Researcher: The target is from the molybdate transport system regulatory protein of Hyphomicrobiales: MTPRVTIRIDFSSQQQLGHGKIKLLEMIDTHGSISSAARALGMSYRRAWLLMDEVNSMFEMSVLETQLGGKGGGHARVTEFGHKLIGLYREMERDTSRRFADEITDLAAKLRPLPVESE

The starting design is a 70-residue minibinder: MRFKEIDYFKLETDAGLYEIFAAYDKIKGKYIVLIAFYNEDEDKEDMYEYDEDEESFEEIVERLIEEFEQ

Predicted starting complex, target first:
Amino acid sequence: MTPRVTIRIDFSSQQQLGHGKIKLLEMIDTHGSISSAARALGMSYRRAWLLMDEVNSMFEMSVLETQLGGKGGGHARVTEFGHKLIGLYREMERDTSRRFADEITDLAAKLRPLPVESE
Amino acid sequence: MRFKEIDYFKLETDAGLYEIFAAYDKIKGKYIVLIAFYNEDEDKEDMYEYDEDEESFEEIVERLIEEFEQ
């Protein structure tokens, strides 16, 4: 339908921040846990945990705080820095989409039709 | 990256679905088990350290599931 612009910031070969990590952070913010966020995204718990380990290792400040108890419970909270990171990322997406909306529409009109062999 | 993946599997039970992720914590220098459980009503998660010399992986998983359901 409407084209979507996504951004990936490559701070280094090992420090990459894109829409997937940001979306996971947002889902954790909504659900209060990594496991609930992973399920909402159709993502394995393993993958969600490894992605968040990567993000929490990326900056000097923590992006996500986890509290894990012995029995039956844990939770996760996006930090103040994490909220600033999400906010900045989404503003870059919105700004880029607005600034180049006409150009993106022109490109979309030139797309090659996709094959009708659907599955 | 703090955690190195060792193993992962899912276990479907009558109560719900478990996801169990074994890893090595490179900062603490210890093995851990990350456990998540969910069904339509609940979503729980926790982390436990373990020592393979004291308890097999299968034994700790069985024990943790039993504790987790209490």

Where do they meet?

Modeller: The binder's four strands and opening loop face target helix residues including S35, R39, Y45, R46, W49 and D53, plus the target loop from L68 to G74. All structures, and all gains or losses in binding, are computed rather than measured. Each trial alters the reference, the best binder so far.

Researcher: What does E45Q+D46P do?

Modeller: Binder E45 hydrogen-bonds to target I34, S35, Y45 and G74, and binder D46 to target G69. The predicted effect is negative. No reliable pose emerges; the lost charges or a proline distorting strand 4 could be responsible.

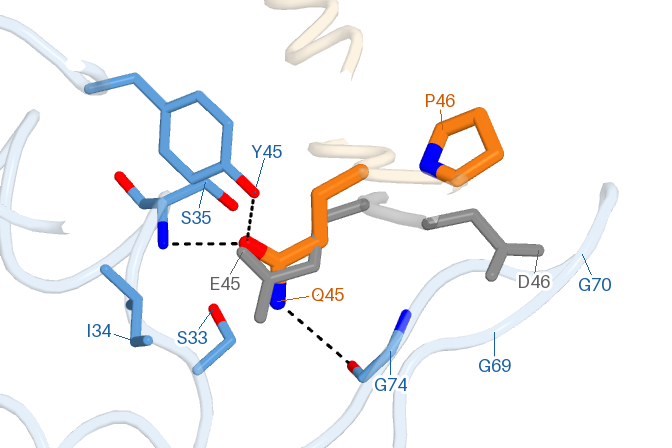
E45Q+D46P, with old side chains gray, new ones orange, and target residues including S35, Y45 and G69 blue. Dashes in these pictures mark polar contacts in a single prediction; the description keeps to bonds found in a majority of the models.

Researcher: And R2L+Y8A?

Modeller: In the binder's opening loop, R2 bonds through its backbone to target D53, while Y8 on strand 1 rests against target R46. Predicted binding is essentially unchanged, so the reference stays. Leucine keeps the backbone bond and reaches target S57, perhaps offsetting alanine's weaker contact.

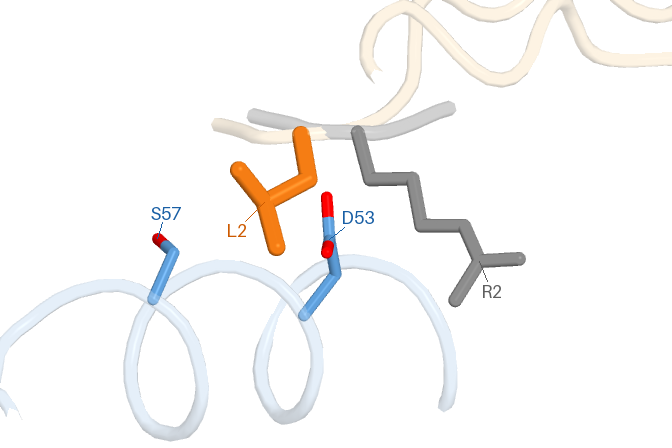
R2L beside target D53 and S57.

Researcher: What about F3Y+E45P?

Modeller: Binder F3, on strand 1, lies against target W49 and D53, and binder E45 has its hydrogen-bond network. The predicted effect is neutral. Tyrosine preserves the contacts at position 3. Proline retains only contact with target S35, while binder N39 gains a backbone bond to target R39. The network appears dispensable here.

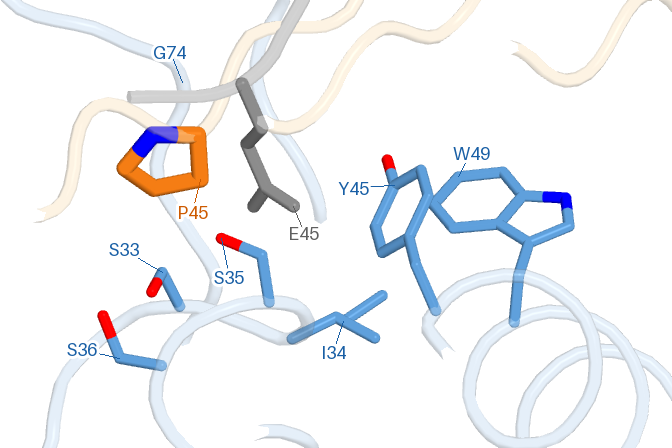
E45P with target I34, S35, Y45 and G74.

Researcher: How does F3M+Y38E fare?

Modeller: This replaces the binder's F3 ring beside target W49 and its strand 3 ring against target R39. The pair is predicted to destabilize the complex. The pose is uncertain; lost aromatic packing is plausible at either position.

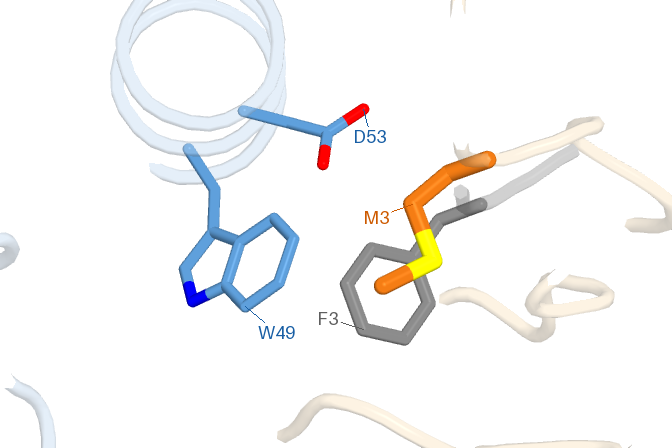
F3M beside target W49 and D53.

Researcher: And F21Q+D43Y?

Modeller: Binder F21, on strand 2, touches target R46, W49 and L50. Binder D43, on strand 4, hydrogen-bonds to target S35 and S36 and forms a salt bridge with R39. The predicted effect is strongly negative. Without a dependable pose, both lost hydrophobic contact and added bulk are suspects.

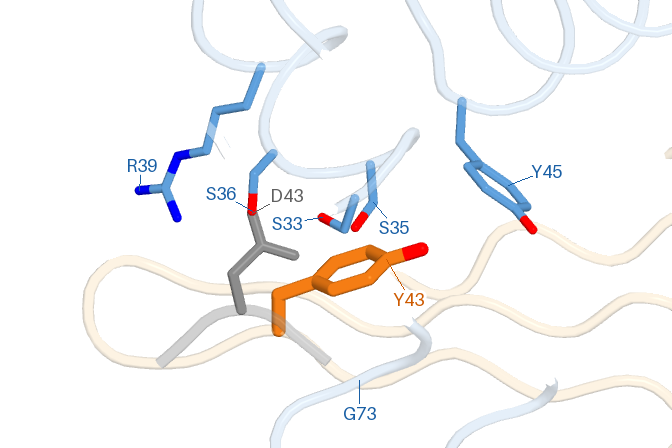
D43Y with target S35, S36 and R39.

Researcher: What happens with E19L?

Modeller: Binder E19, on strand 2, contacts target Y45 and hydrogen-bonds to its backbone. The replacement is predicted to destabilize the complex. The new contacts are unresolved, but a leucine side chain cannot make that bond, which probably explains the loss.

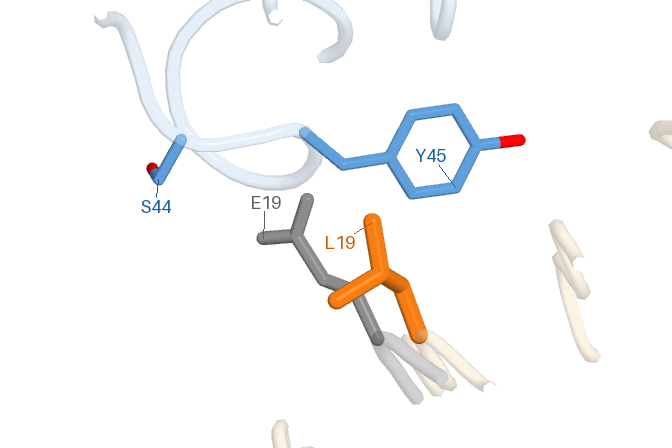
E19L near target S44 and Y45.

Researcher: And K44H+E45L?

Modeller: Binder K44 only grazes target S35, whose backbone binder E45 engages. Here the predicted effect is negative, with no trustworthy pose. Leucine may suit this polar patch poorly, although histidine could contribute.

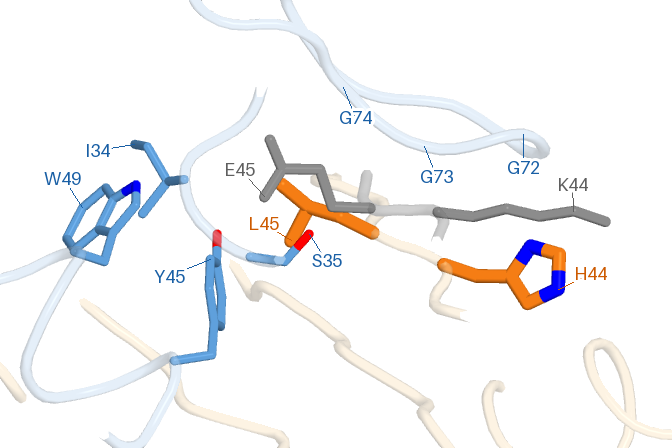
K44H+E45L with target S35, Y45 and G74.

Researcher: What about M1G+M47T?

Modeller: Binder M1 rests on target D53 and E54, and binder M47, on strand 4, touches target L68. Predicted binding holds about level, leaving the starting design as the reference. Glycine gives up most contact, threonine still meets target L68, and binder I32 reaches target W49. Neither methionine seems essential.

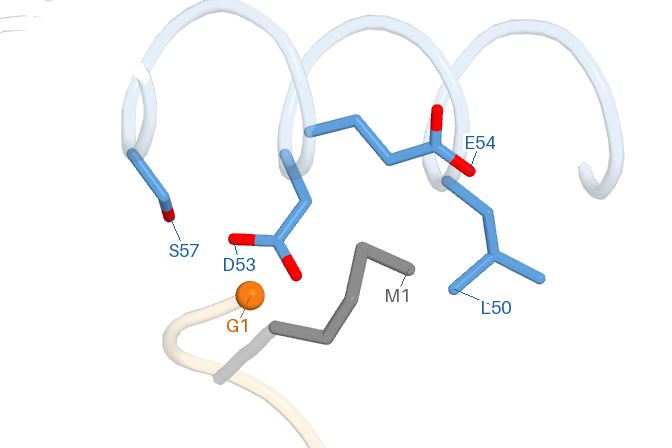
M1G near target D53, E54 and S57.

Researcher: How about E45Y+D46N?

Modeller: These binder carboxylates bond to the target backbone at I34, S35 and G69. The replacements are predicted to destabilize the complex greatly. No clear pose results, but a large ring might crowd the space around target S35.

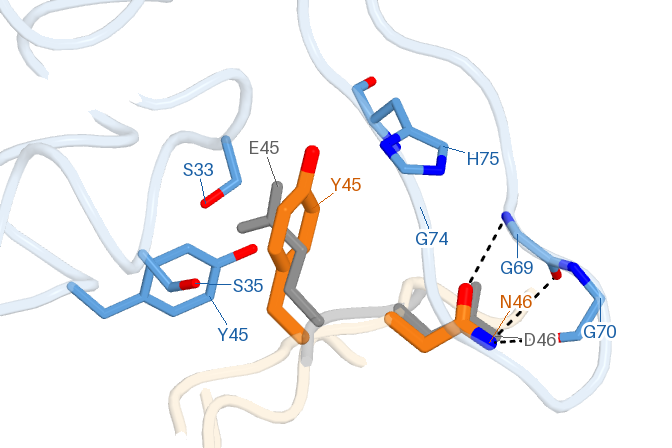
E45Y+D46N with target S35, Y45 and G69.

Researcher: What does D43Y do alone?

Modeller: Binder D43 engages target S35, S36 and R39. The predicted effect is strongly negative, and the pose is unsettled. Bulk or lost polar bonds could be the cause. This replacement suffices for a large loss, so the cost of F21Q earlier remains unknown.

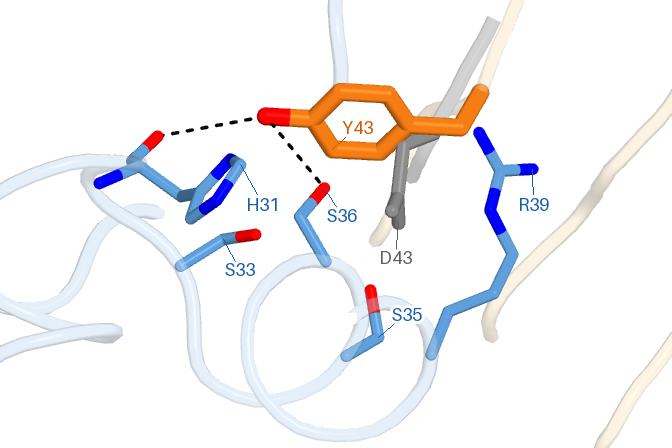
D43Y near target S33, S35, S36 and R39.

Researcher: And R2N+E45Y?

Modeller: Binder R2 has its backbone bond to target D53, and binder E45 its network around target S35. The pair is predicted to destabilize the complex severely. Its contacts cannot be assigned reliably. Two large losses now share E45Y, which suggests that tyrosine fits badly, though neither isolates it.

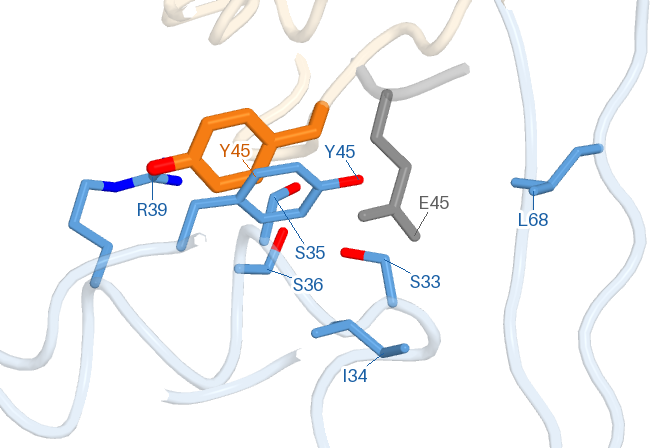
E45Y laid onto the earlier design's pose, with target I34, S35 and Y45.

Researcher: What comes of M1G+F68W?

Modeller: Binder M1 touches target D53 and E54, whereas F68, in the binder's helix, makes no lasting target contact. The predicted effect is positive, and this becomes the reference. Glycine only skims the target, and tryptophan makes no steady contact. Among other shifts, binder E19 gains a bond to the backbone of target R46 and binder E5 reaches target L50, while binder D43 and D46 lose bonds to target S35 and G69. The contacts do not clearly explain the gain, and neither replacement can take sole credit.

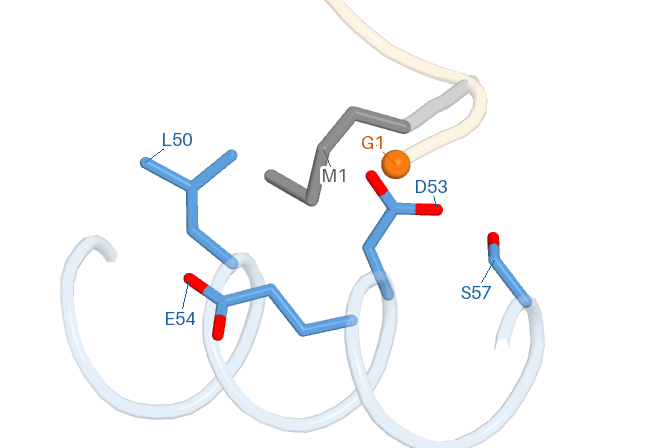
M1G with target L50, D53, E54 and S57.

Researcher: And E42G+D43A?

Modeller: On strand 4, binder E42 brushes target R39, while binder D43 retains its salt bridge there and its bond to target S36. The pair is predicted to stabilize the complex and is carried forward. The glycine backbone bonds to target R39, and alanine nestles against target S35. Given the tyrosine result, small size may matter more than charge at position 43, though alanine's contribution is not isolated.

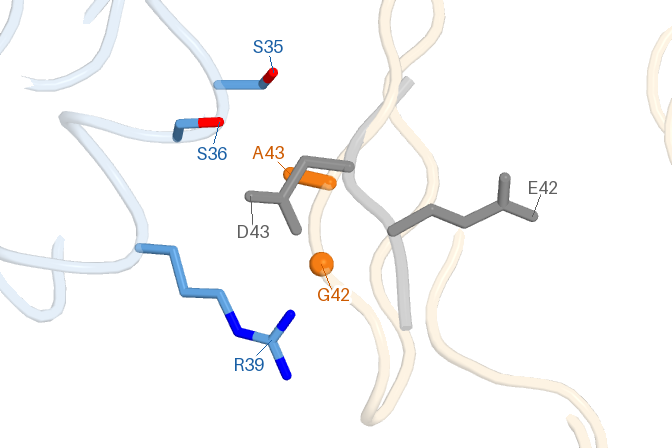
E42G+D43A beside target S35, S36 and R39.

Researcher: What does K44Y do?

Modeller: Binder K44 has only marginal contact with target S35. The predicted effect is neutral, so lysine stays. Tyrosine skirts target S35 and K71 to G73, probably too loosely to add much.

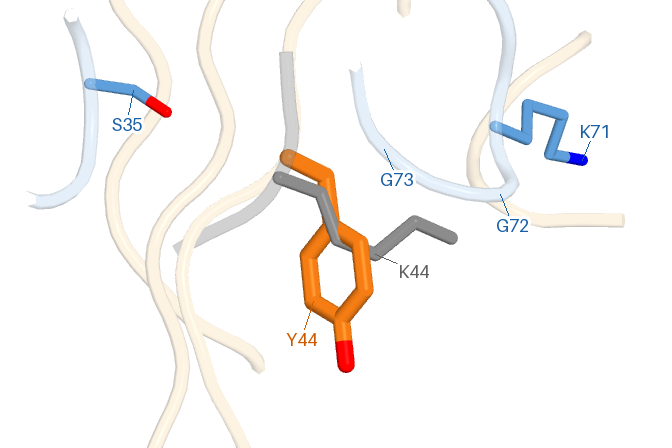
K44Y with target S35, K71, G72 and G73.

Researcher: And I6T?

Modeller: Binder I6, on strand 1, has no persistent target contact. The predicted effect is positive, making this the new reference. Threonine has no such contact either, so the interface offers no explanation.

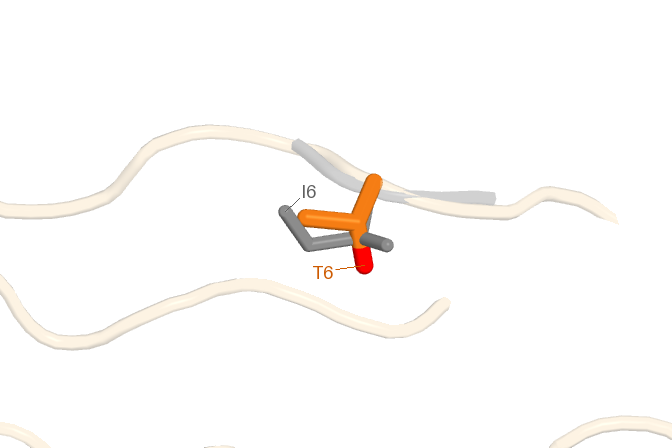
I6T, with no target residue close enough to draw.

Researcher: What about Y38F?

Modeller: Binder Y38 now lies against target S35, R39 and Y45 and hydrogen-bonds to the S35 backbone. Predicted binding is about the same, and tyrosine is kept. Phenylalanine preserves the packing without that bond, suggesting that the ring matters more than the hydroxyl.

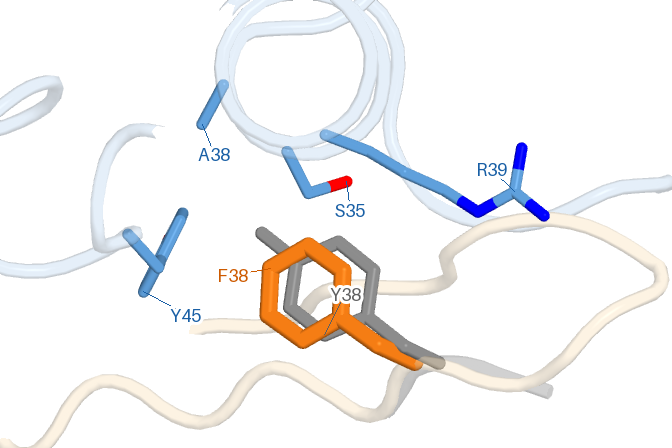
Y38F among target S35, A38, R39 and Y45.

Researcher: Which design is best overall?

Modeller: The one carrying M1G+I6T+E42G+D43A+F68W, whose predicted effect relative to the start is strongly positive: GRFKETDYFKLETDAGLYEIFAAYDKIKGKYIVLIAFYNEDGAKEDMYEYDEDEESFEEIVERLIEEWEQ

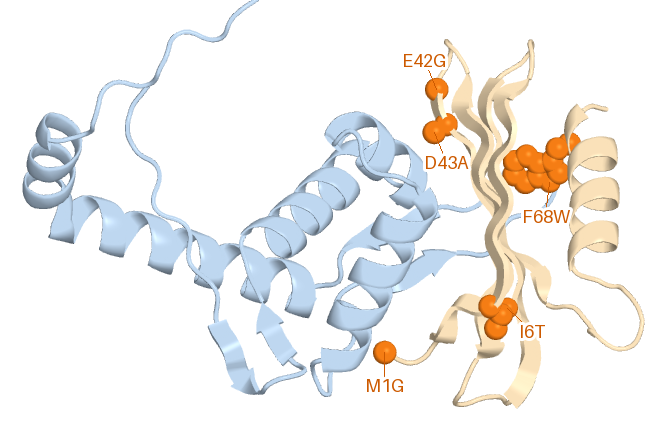
The final complex, with the target pale blue, the binder pale orange, and side chains that differ from the start as orange spheres.

Researcher: What does this target want from a binder?

Modeller: The predictions favor an aromatic and hydrophobic face over target Y45 and W49, formed by binder F3, F21, I32, L34, A36 and Y38, though most of these are not tested singly. Either phenylalanine or tyrosine seems acceptable at positions 3 and 38. Acidic residues border that face: binder E5 pairs with target R46, while binder E19, E45 and D46 bond to the target backbone, with the clearest support for E19. Near target S35 and R39, the predictions favor glycine and alanine together at binder positions 42 and 43, even at the cost of a salt bridge.

They disfavor leucine at binder position 19 and tyrosine at 43. Paired replacements also caution against tyrosine at 45, where proline is tolerated, and against removing the rings at 3 and 38 together. Positions outside the interface can improve predicted binding too, for reasons the contacts do not reveal.